An antibody Fv against archaeal signal recognition particle 19 kDa protein

The starting design was an antibody Fv seated across two helices of the archaeal signal recognition particle 19 kDa protein and the loops beside them. All complexes described here were modeled, and the binding outcomes are predictions drawn from those models, not measurements.

Target: MGHGDDMVIWLANIDAARSRSEGRKLAKGVSLKGPQLKELSKAAHNIGLQSQRESEKKYPKDRANTDAPLDGRITVTKKYSKSKTLKLLADEVRRLRKEKSDQ

Starting design: VH: QVQLQQSGSEMARPGASVKLPCKASGDTFTRSTIHWVKQRHGHGPEWIGNIYVLLDNTNYAEKFKNKVTLTVDRSSRTVYMHLSRLTSEDSAVYYCTRGGGWTGFVYWGQGTSLTVSS VL: DILMTQTPLSLPVSLGDQASISCRSSQNLLHSNYYTDLEWYLQRPGQSPKLLIYKVSDRASGVPDRFSGSGSGTDFTLKISRVEAEDLGIYYCFQELGFILTFGGGTKLEIK

This is the structural model for those sequences.
Amino acid sequence: MGHGDDMVIWLANIDAARSRSEGRKLAKGVSLKGPQLKELSKAAHNIGLQSQRESEKKYPKDRANTDAPLDGRITVTKKYSKSKTLKLLADEVRRLRKEKSDQ
Amino acid sequence: QVQLQQSGSEMARPGASVKLPCKASGDTFTRSTIHWVKQRHGHGPEWIGNIYVLLDNTNYAEKFKNKVTLTVDRSSRTVYMHLSRLTSEDSAVYYCTRGGGWTGFVYWGQGTSLTVSS
Amino acid sequence: DILMTQTPLSLPVSLGDQASISCRSSQNLLHSNYYTDLEWYLQRPGQSPKLLIYKVSDRASGVPDRFSGSGSGTDFTLKISRVEAEDLGIYYCFQELGFILTFGGGTKLEIK
């Protein structure tokens, strides 16, 4: 498999609490409430997309800032369109959430 | 509930190709990722690669990229591992296992013993 | 590839002993979003591997609490507080960082 350009996936792109003008790029009904980088990165791994988190780590003093925007992102290998990638990731995150609740 | 059914034994001659099935039962096959593992007698297991069933998205360890091709037949709920240009070093037990989720590989096939002999 | 090195290669024990198995990775296994997919498997003769521990320290369903996992970064440990006959076999650590997944070389837990 050759290398392609990486694709950036923002939490805002799949966040059901955001409007499209605020960055949502997936229909609200299939978007996620409160998406997190941990589950997004695991979802990418599970469906075979290599991913890296890009500099979204909060410094210790910033961890207590509850007003910090949800601007986290990951970078994945580009294999599909962005809209298809978002659907696949959101679907896999829902599977991960359901697995956790069944435990 | 989830079971992965593999053939028990396969025989092949050097230079030939073989196609090893892994048939899934239970729910959620389409959204699963099937992994393959090679284990030669007296050795530890080696991860070969995986396939995400919904999209035929495959990843391979570098050692196996020119040896192995993974495919899926969704109608029969079967993943196939194709091994080419067989040598005696390909003699091993080959496992399929189901990945995904947070919990690692819970479901394993019983393994297929491949013997390559002249 | 990430090399996973296990020690010891063989661990003779008496039933009831405590056992400790080490796994060291050639790269830090902390994923960028603060988790580590480091797993432990037991393989008995003639059987498929059986998952014991995932995410460093979480026991798989049905695994007794005498099994515990610990570690971080590059150094990981599996402990068995009181070895029973069913615990004998070969233990493998396994990492799921990125696309390339690797097993350790194995540790055989056997009776003295």

Numbering is sequential along each chain; binder residues are marked VH or VL, and unmarked ones are the target's. VH T33, N57 and N59 hydrogen-bonded to the backbone from N46 to G48, with VH Y52 against I47. VH L55 lay on Y80, K84 and L88, and VH W102 on E39, K42 and L96. VL D37 and VL E96 formed salt bridges with K42. Each variant was made from the parent sequence, the best design up to that point.

VH L55V + VL F99L increased predicted affinity and became the parent sequence. The smaller valine kept Y80 and L88 but left K84. The leucine covered G48 to Q50 as phenylalanine had, adding a backbone hydrogen bond to Q50. Less bulk may have improved the seating, although VL E96 lost its salt bridge.

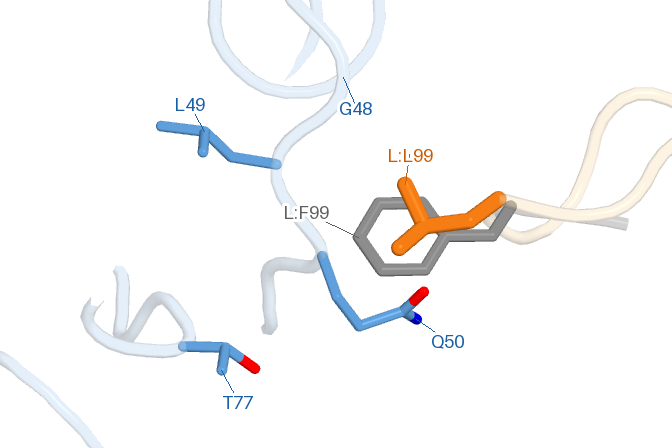
VL F99L beside G48, L49 and Q50, with the old side chain gray, the new one orange and target residues blue. In every panel, a dashed line is a polar contact in that particular model; a bond that most other predictions lack is treated as absent in the text.

With VH G100M + VH G101N + VL Y35R + VL L99I, predicted affinity decreased sharply, and no reliable complex emerged. VH G101 had bonded to N46 through its backbone, and VL Y35 had rested on K38. Crowding at the glycine or arginine's charge near that lysine could be responsible.

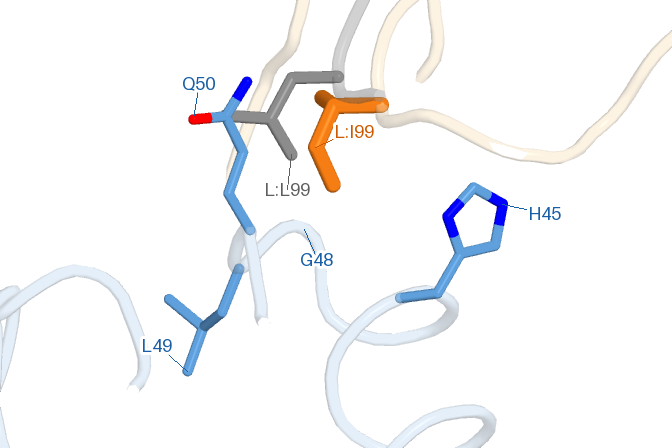
VL L99I near H45, G48, L49 and Q50.

VH R31G + VH V55L + VL N33Q + VL T36S brought a large decrease in predicted affinity. Glycine removed the arginine's salt bridge to D91, and glutamine lost the asparagine's hydrogen bond to S41. Those polar losses seem the likeliest causes, since leucine retained Y80 and L88 and VL position 36 made no lasting contact.

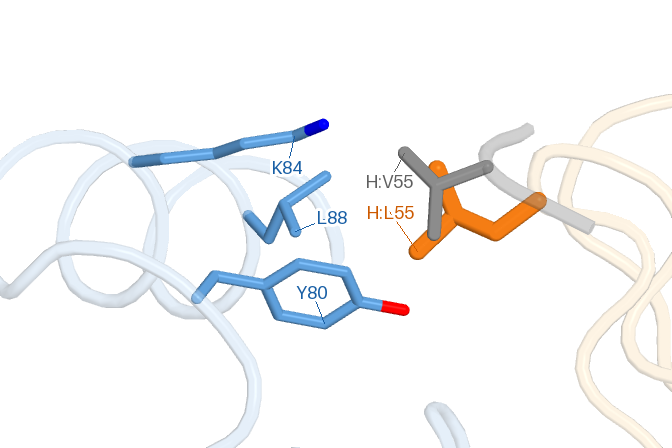
VH V55L with Y80, K84 and L88.

For VH S32L + VH G100Y + VL I100K + VL L101Y, predicted affinity increased, and all four changes were carried forward. VH Y100 lay against E99, while VL Y101 packed against and hydrogen-bonded to H45, which leucine had only grazed. The other two positions stayed clear of the target, so the tyrosines plausibly helped by filling unused space.

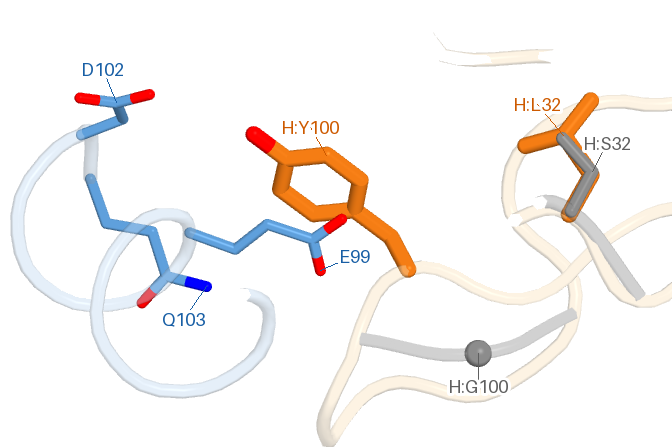
VH G100Y + VH S32L with E99, D102 and Q103, the old binder superposed on the new pose.

VH T28D + VH T103S + VL D37F increased predicted affinity, giving the next parent sequence. Phenylalanine traded the salt bridge with K42 for packing, a reminder that much of a lysine is hydrocarbon. Serine gained a hydrogen bond to Q103, VH Y100 gained one to D102, and VH D28 stayed off the target. No single change can be credited.

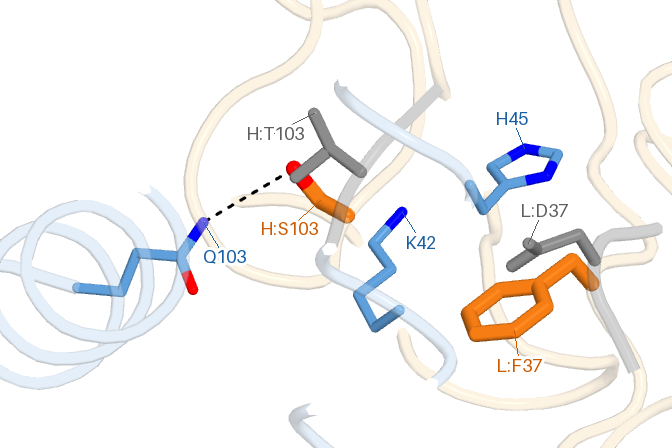
VL D37F + VH T103S near K42, H45 and Q103.

The variant VH N59Y + VH S103Y + VL Y34M showed a steep decrease in predicted affinity. VH Y59 lost the bond to the G48 backbone. Methionine kept only R53 from a patch that had included L37, K38 and S41. VH Y103 still bonded to Q103 and added packing, apparently without compensating.

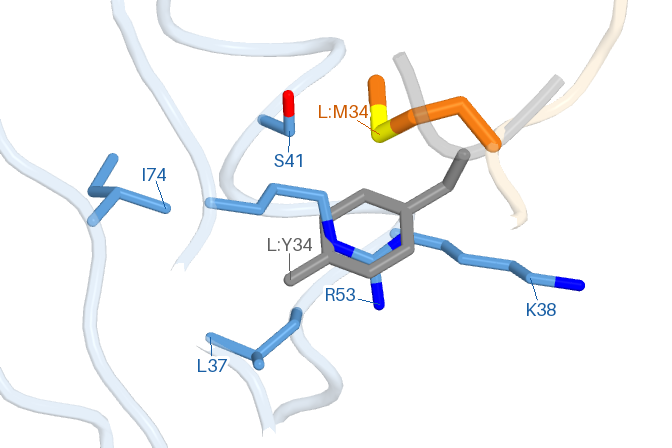
VL Y34M with L37, K38, S41 and R53.

VH R31K + VH Y52R + VL Y35F + VL F37V greatly decreased predicted affinity. The old residues had engaged D91, I47, K38 and K42, respectively. The variant could not be placed with confidence, so which disturbance mattered is unknown.

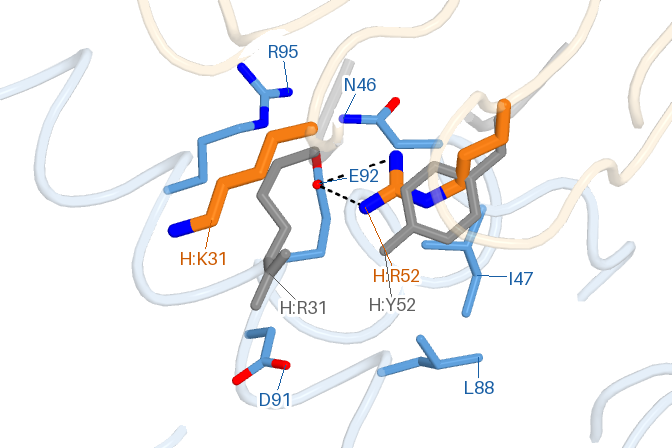
VH R31K + VH Y52R near I47, D91 and R95.

VH G99K + VL Y34G + VL D58N left predicted affinity essentially unchanged, and the parent sequence stood. Glycine gave up all the tyrosine's packing, lysine approached the like-charged K42, and asparagine only brushed D102. New hydrogen bonds from VL S32 to R53 and VL N33 to S41 may have compensated. VL Y34 thus looked dispensable in this setting.

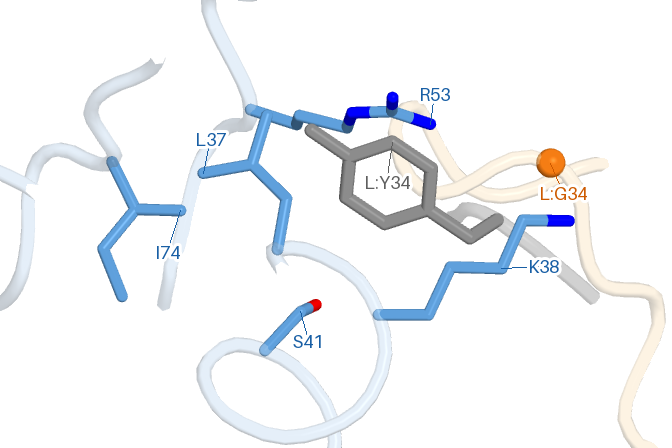
VL Y34G beside L37, K38, S41 and R53.

After VH L54P + VL H31D, predicted affinity decreased. Proline lost the leucine's hydrophobic contact with L88, and may also have constrained the loop. Neither residue at VL position 31 held the target.

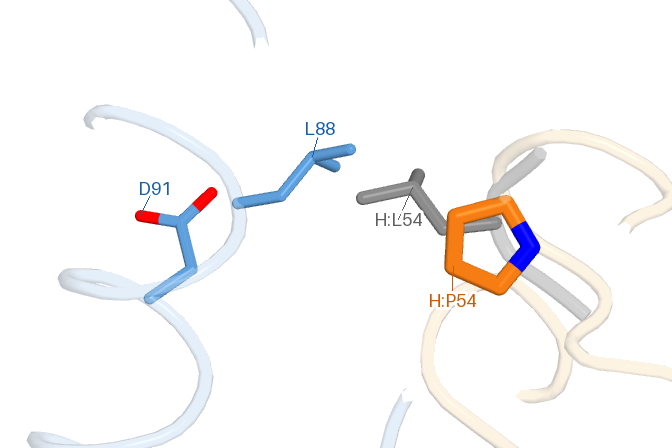
VH L54P with L88 and D91.

VH L54P + VL D58N also decreased predicted affinity. The L88 contact vanished again, while VL N58 remained outside the interface. The same result with a different partner change points toward the proline.

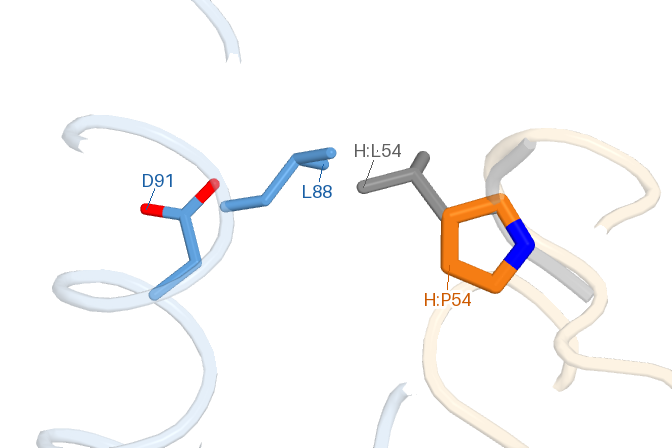
VH L54P in this pairing, beside L88 and D91.

With VH Y52T + VH L54N + VH G101N + VL Y35R came a large decrease in predicted affinity and no dependable complex. Polar side chains replaced those that had covered I47, L88 and K38. VH G101N + VL Y35R had also appeared in an earlier unplaceable variant, but the two were never separated.

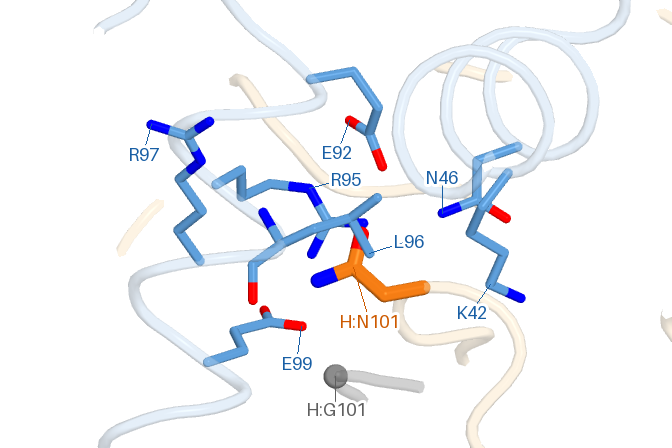
VH G101N near K42, N46, R95 and E99, the variant superposed on the earlier design's pose.

VH L54I + VH Y100W + VH G101T decreased predicted affinity markedly. Tryptophan lost the tyrosine's bonds to D102 and Q103, and isoleucine left L88. Threonine bonded to K42 and E99, yet VH T33 and VH N57 lost bonds to the target backbone, suggesting that the interface had shifted.

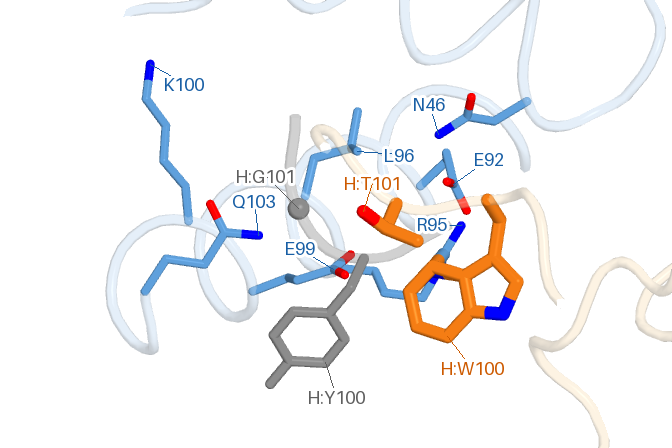
VH G101T + VH Y100W near N46, R95, E99 and Q103.

In VH L54I + VL F37P + VL G98K, predicted affinity decreased. This time isoleucine kept L88, and lysine added a backbone bond to Q50. Proline, however, lost K42, and nearby VL Y34 came away from L37 and K38, consistent with a disturbed CDR-L1.

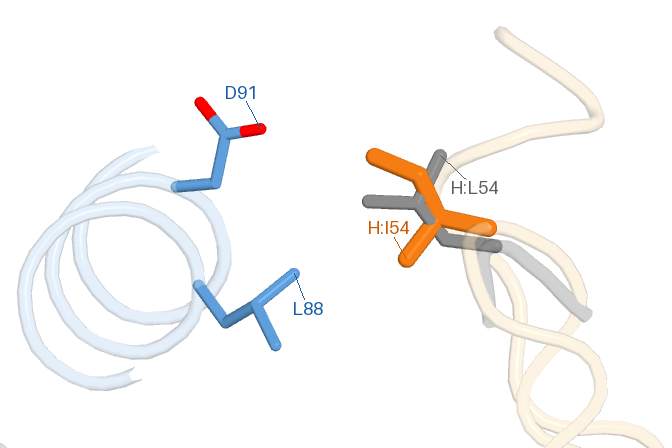
VH L54I beside L88 and D91.

VH V55I + VH N57P + VL F37L gave a decrease in predicted affinity. Isoleucine and leucine both widened their packing, reaching K84 and H45. Proline touched Y80 but, having no hydrogen-bond donor, could not replace the asparagine's bonds to the I47 and G48 backbone; the K79 bond went too. Extra packing seemed a poor exchange.

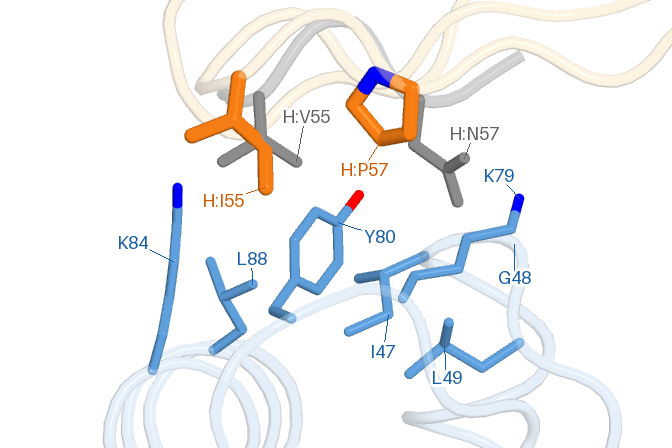
VH N57P + VH V55I with I47, G48, K79, Y80 and L88.

For VH N57Q + VL E96D, predicted affinity decreased despite the conservative chemistry. Aspartate preserved the bond to H45. Glutamine kept I47 but exchanged the bonds to G48 and K79 for one to Y80, so side-chain length probably matters here.

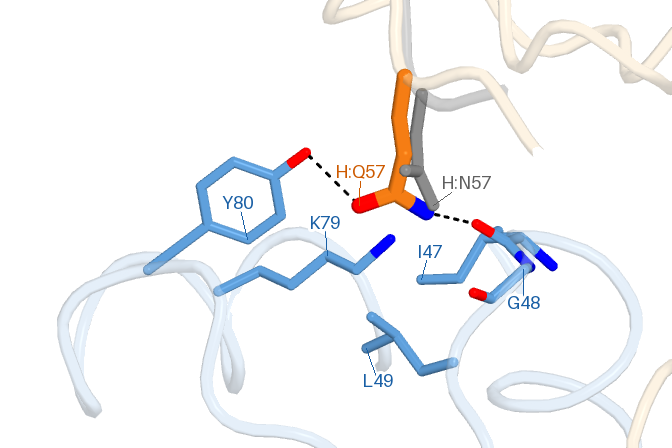
VH N57Q near I47, G48, K79 and Y80.

VH R31P + VL G98L + VL L99F strongly decreased predicted affinity. Proline rested on R95 but lost the backbone bond to it and the D91 salt bridge. Leucine only skimmed Q50 to Q52, and phenylalanine kept the existing contacts, making the proline the more obvious suspect.

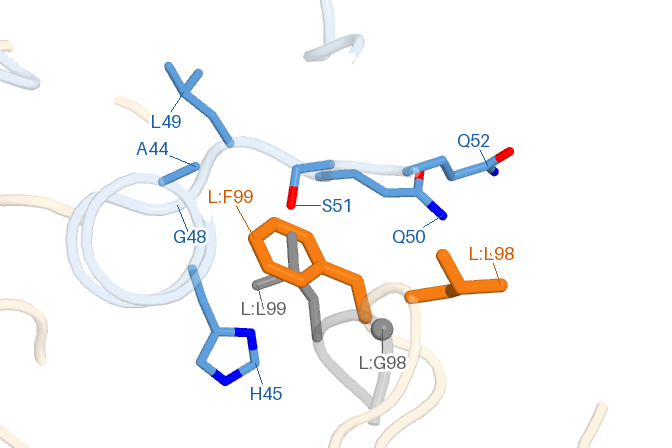
VL L99F + VL G98L with H45 and G48 to Q52.

VH D27L + VH N57Y + VH Y100E + VH S103P produced a large decrease in predicted affinity, with no trustworthy placement. Removing an acid near E99 might have helped, but glutamate introduced another where tyrosine had met E99 and D102. The side chains bonding to the I47 and G48 backbone and to Q103 were replaced as well.

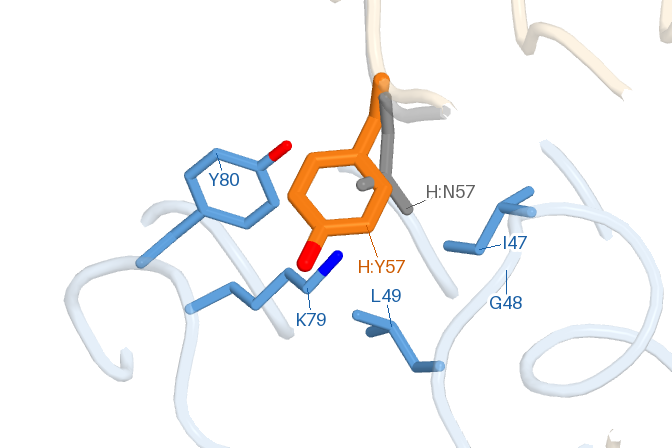
VH N57Y near I47, G48, K79 and Y80, the variant overlaid on the earlier design's pose.

With VH R31Y + VH T58Y, predicted affinity decreased. VH Y31 touched D91 but could not pair with its charge, the likeliest cost. VH Y58 lost only a marginal contact with K79.

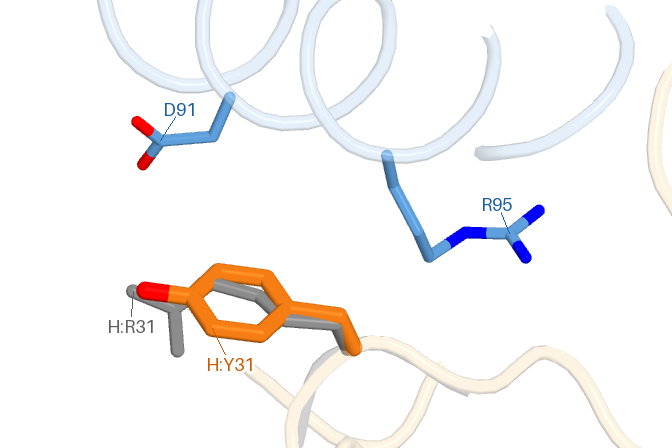
VH R31Y beside D91 and R95.

The best design was the parent sequence left by the fifth variant, with predicted affinity far above the start. It carried T28D + S32L + L55V + G100Y + T103S in VH and D37F + F99L + I100K + L101Y in VL.

Final design: VH: QVQLQQSGSEMARPGASVKLPCKASGDDFTRLTIHWVKQRHGHGPEWIGNIYVLVDNTNYAEKFKNKVTLTVDRSSRTVYMHLSRLTSEDSAVYYCTRGYGWSGFVYWGQGTSLTVSS VL: DILMTQTPLSLPVSLGDQASISCRSSQNLLHSNYYTFLEWYLQRPGQSPKLLIYKVSDRASGVPDRFSGSGSGTDFTLKISRVEAEDLGIYYCFQELGLKYTFGGGTKLEIK

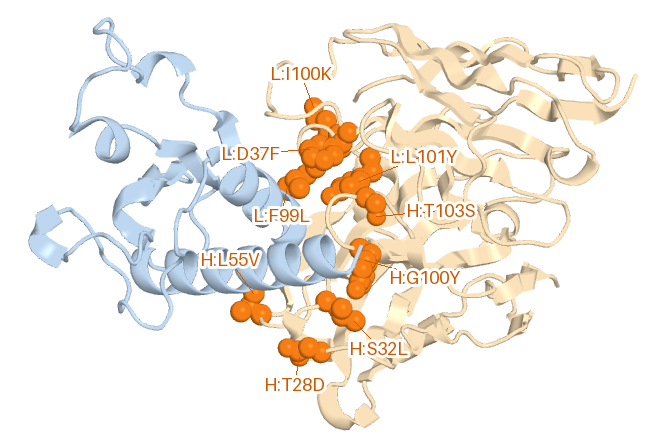
The final complex, with the target pale blue, the binder pale orange and side chains that differ from the start as orange spheres.

The predictions favor a binder that holds the target backbone from N46 to G48 with short polar side chains, VH T33, N57 and N59, and pairs VH R31 with D91. Around these they favor hydrophobic cover: VH Y52 on I47, VH L54 and VH V55 around L88, VH W102 and VL F37 on K42, and VL L99 along G48 to Q50. Tyrosines that both pack and hydrogen-bond appear suited to VH position 100, facing E99 to Q103, and VL position 101, facing H45. The predictions disfavor prolines in the contacting loops, longer side chains at VH position 57, any side chain at VH position 101, and replacing VH R31 or VL Y35. Each of these preferences is inferred from changes made in combination.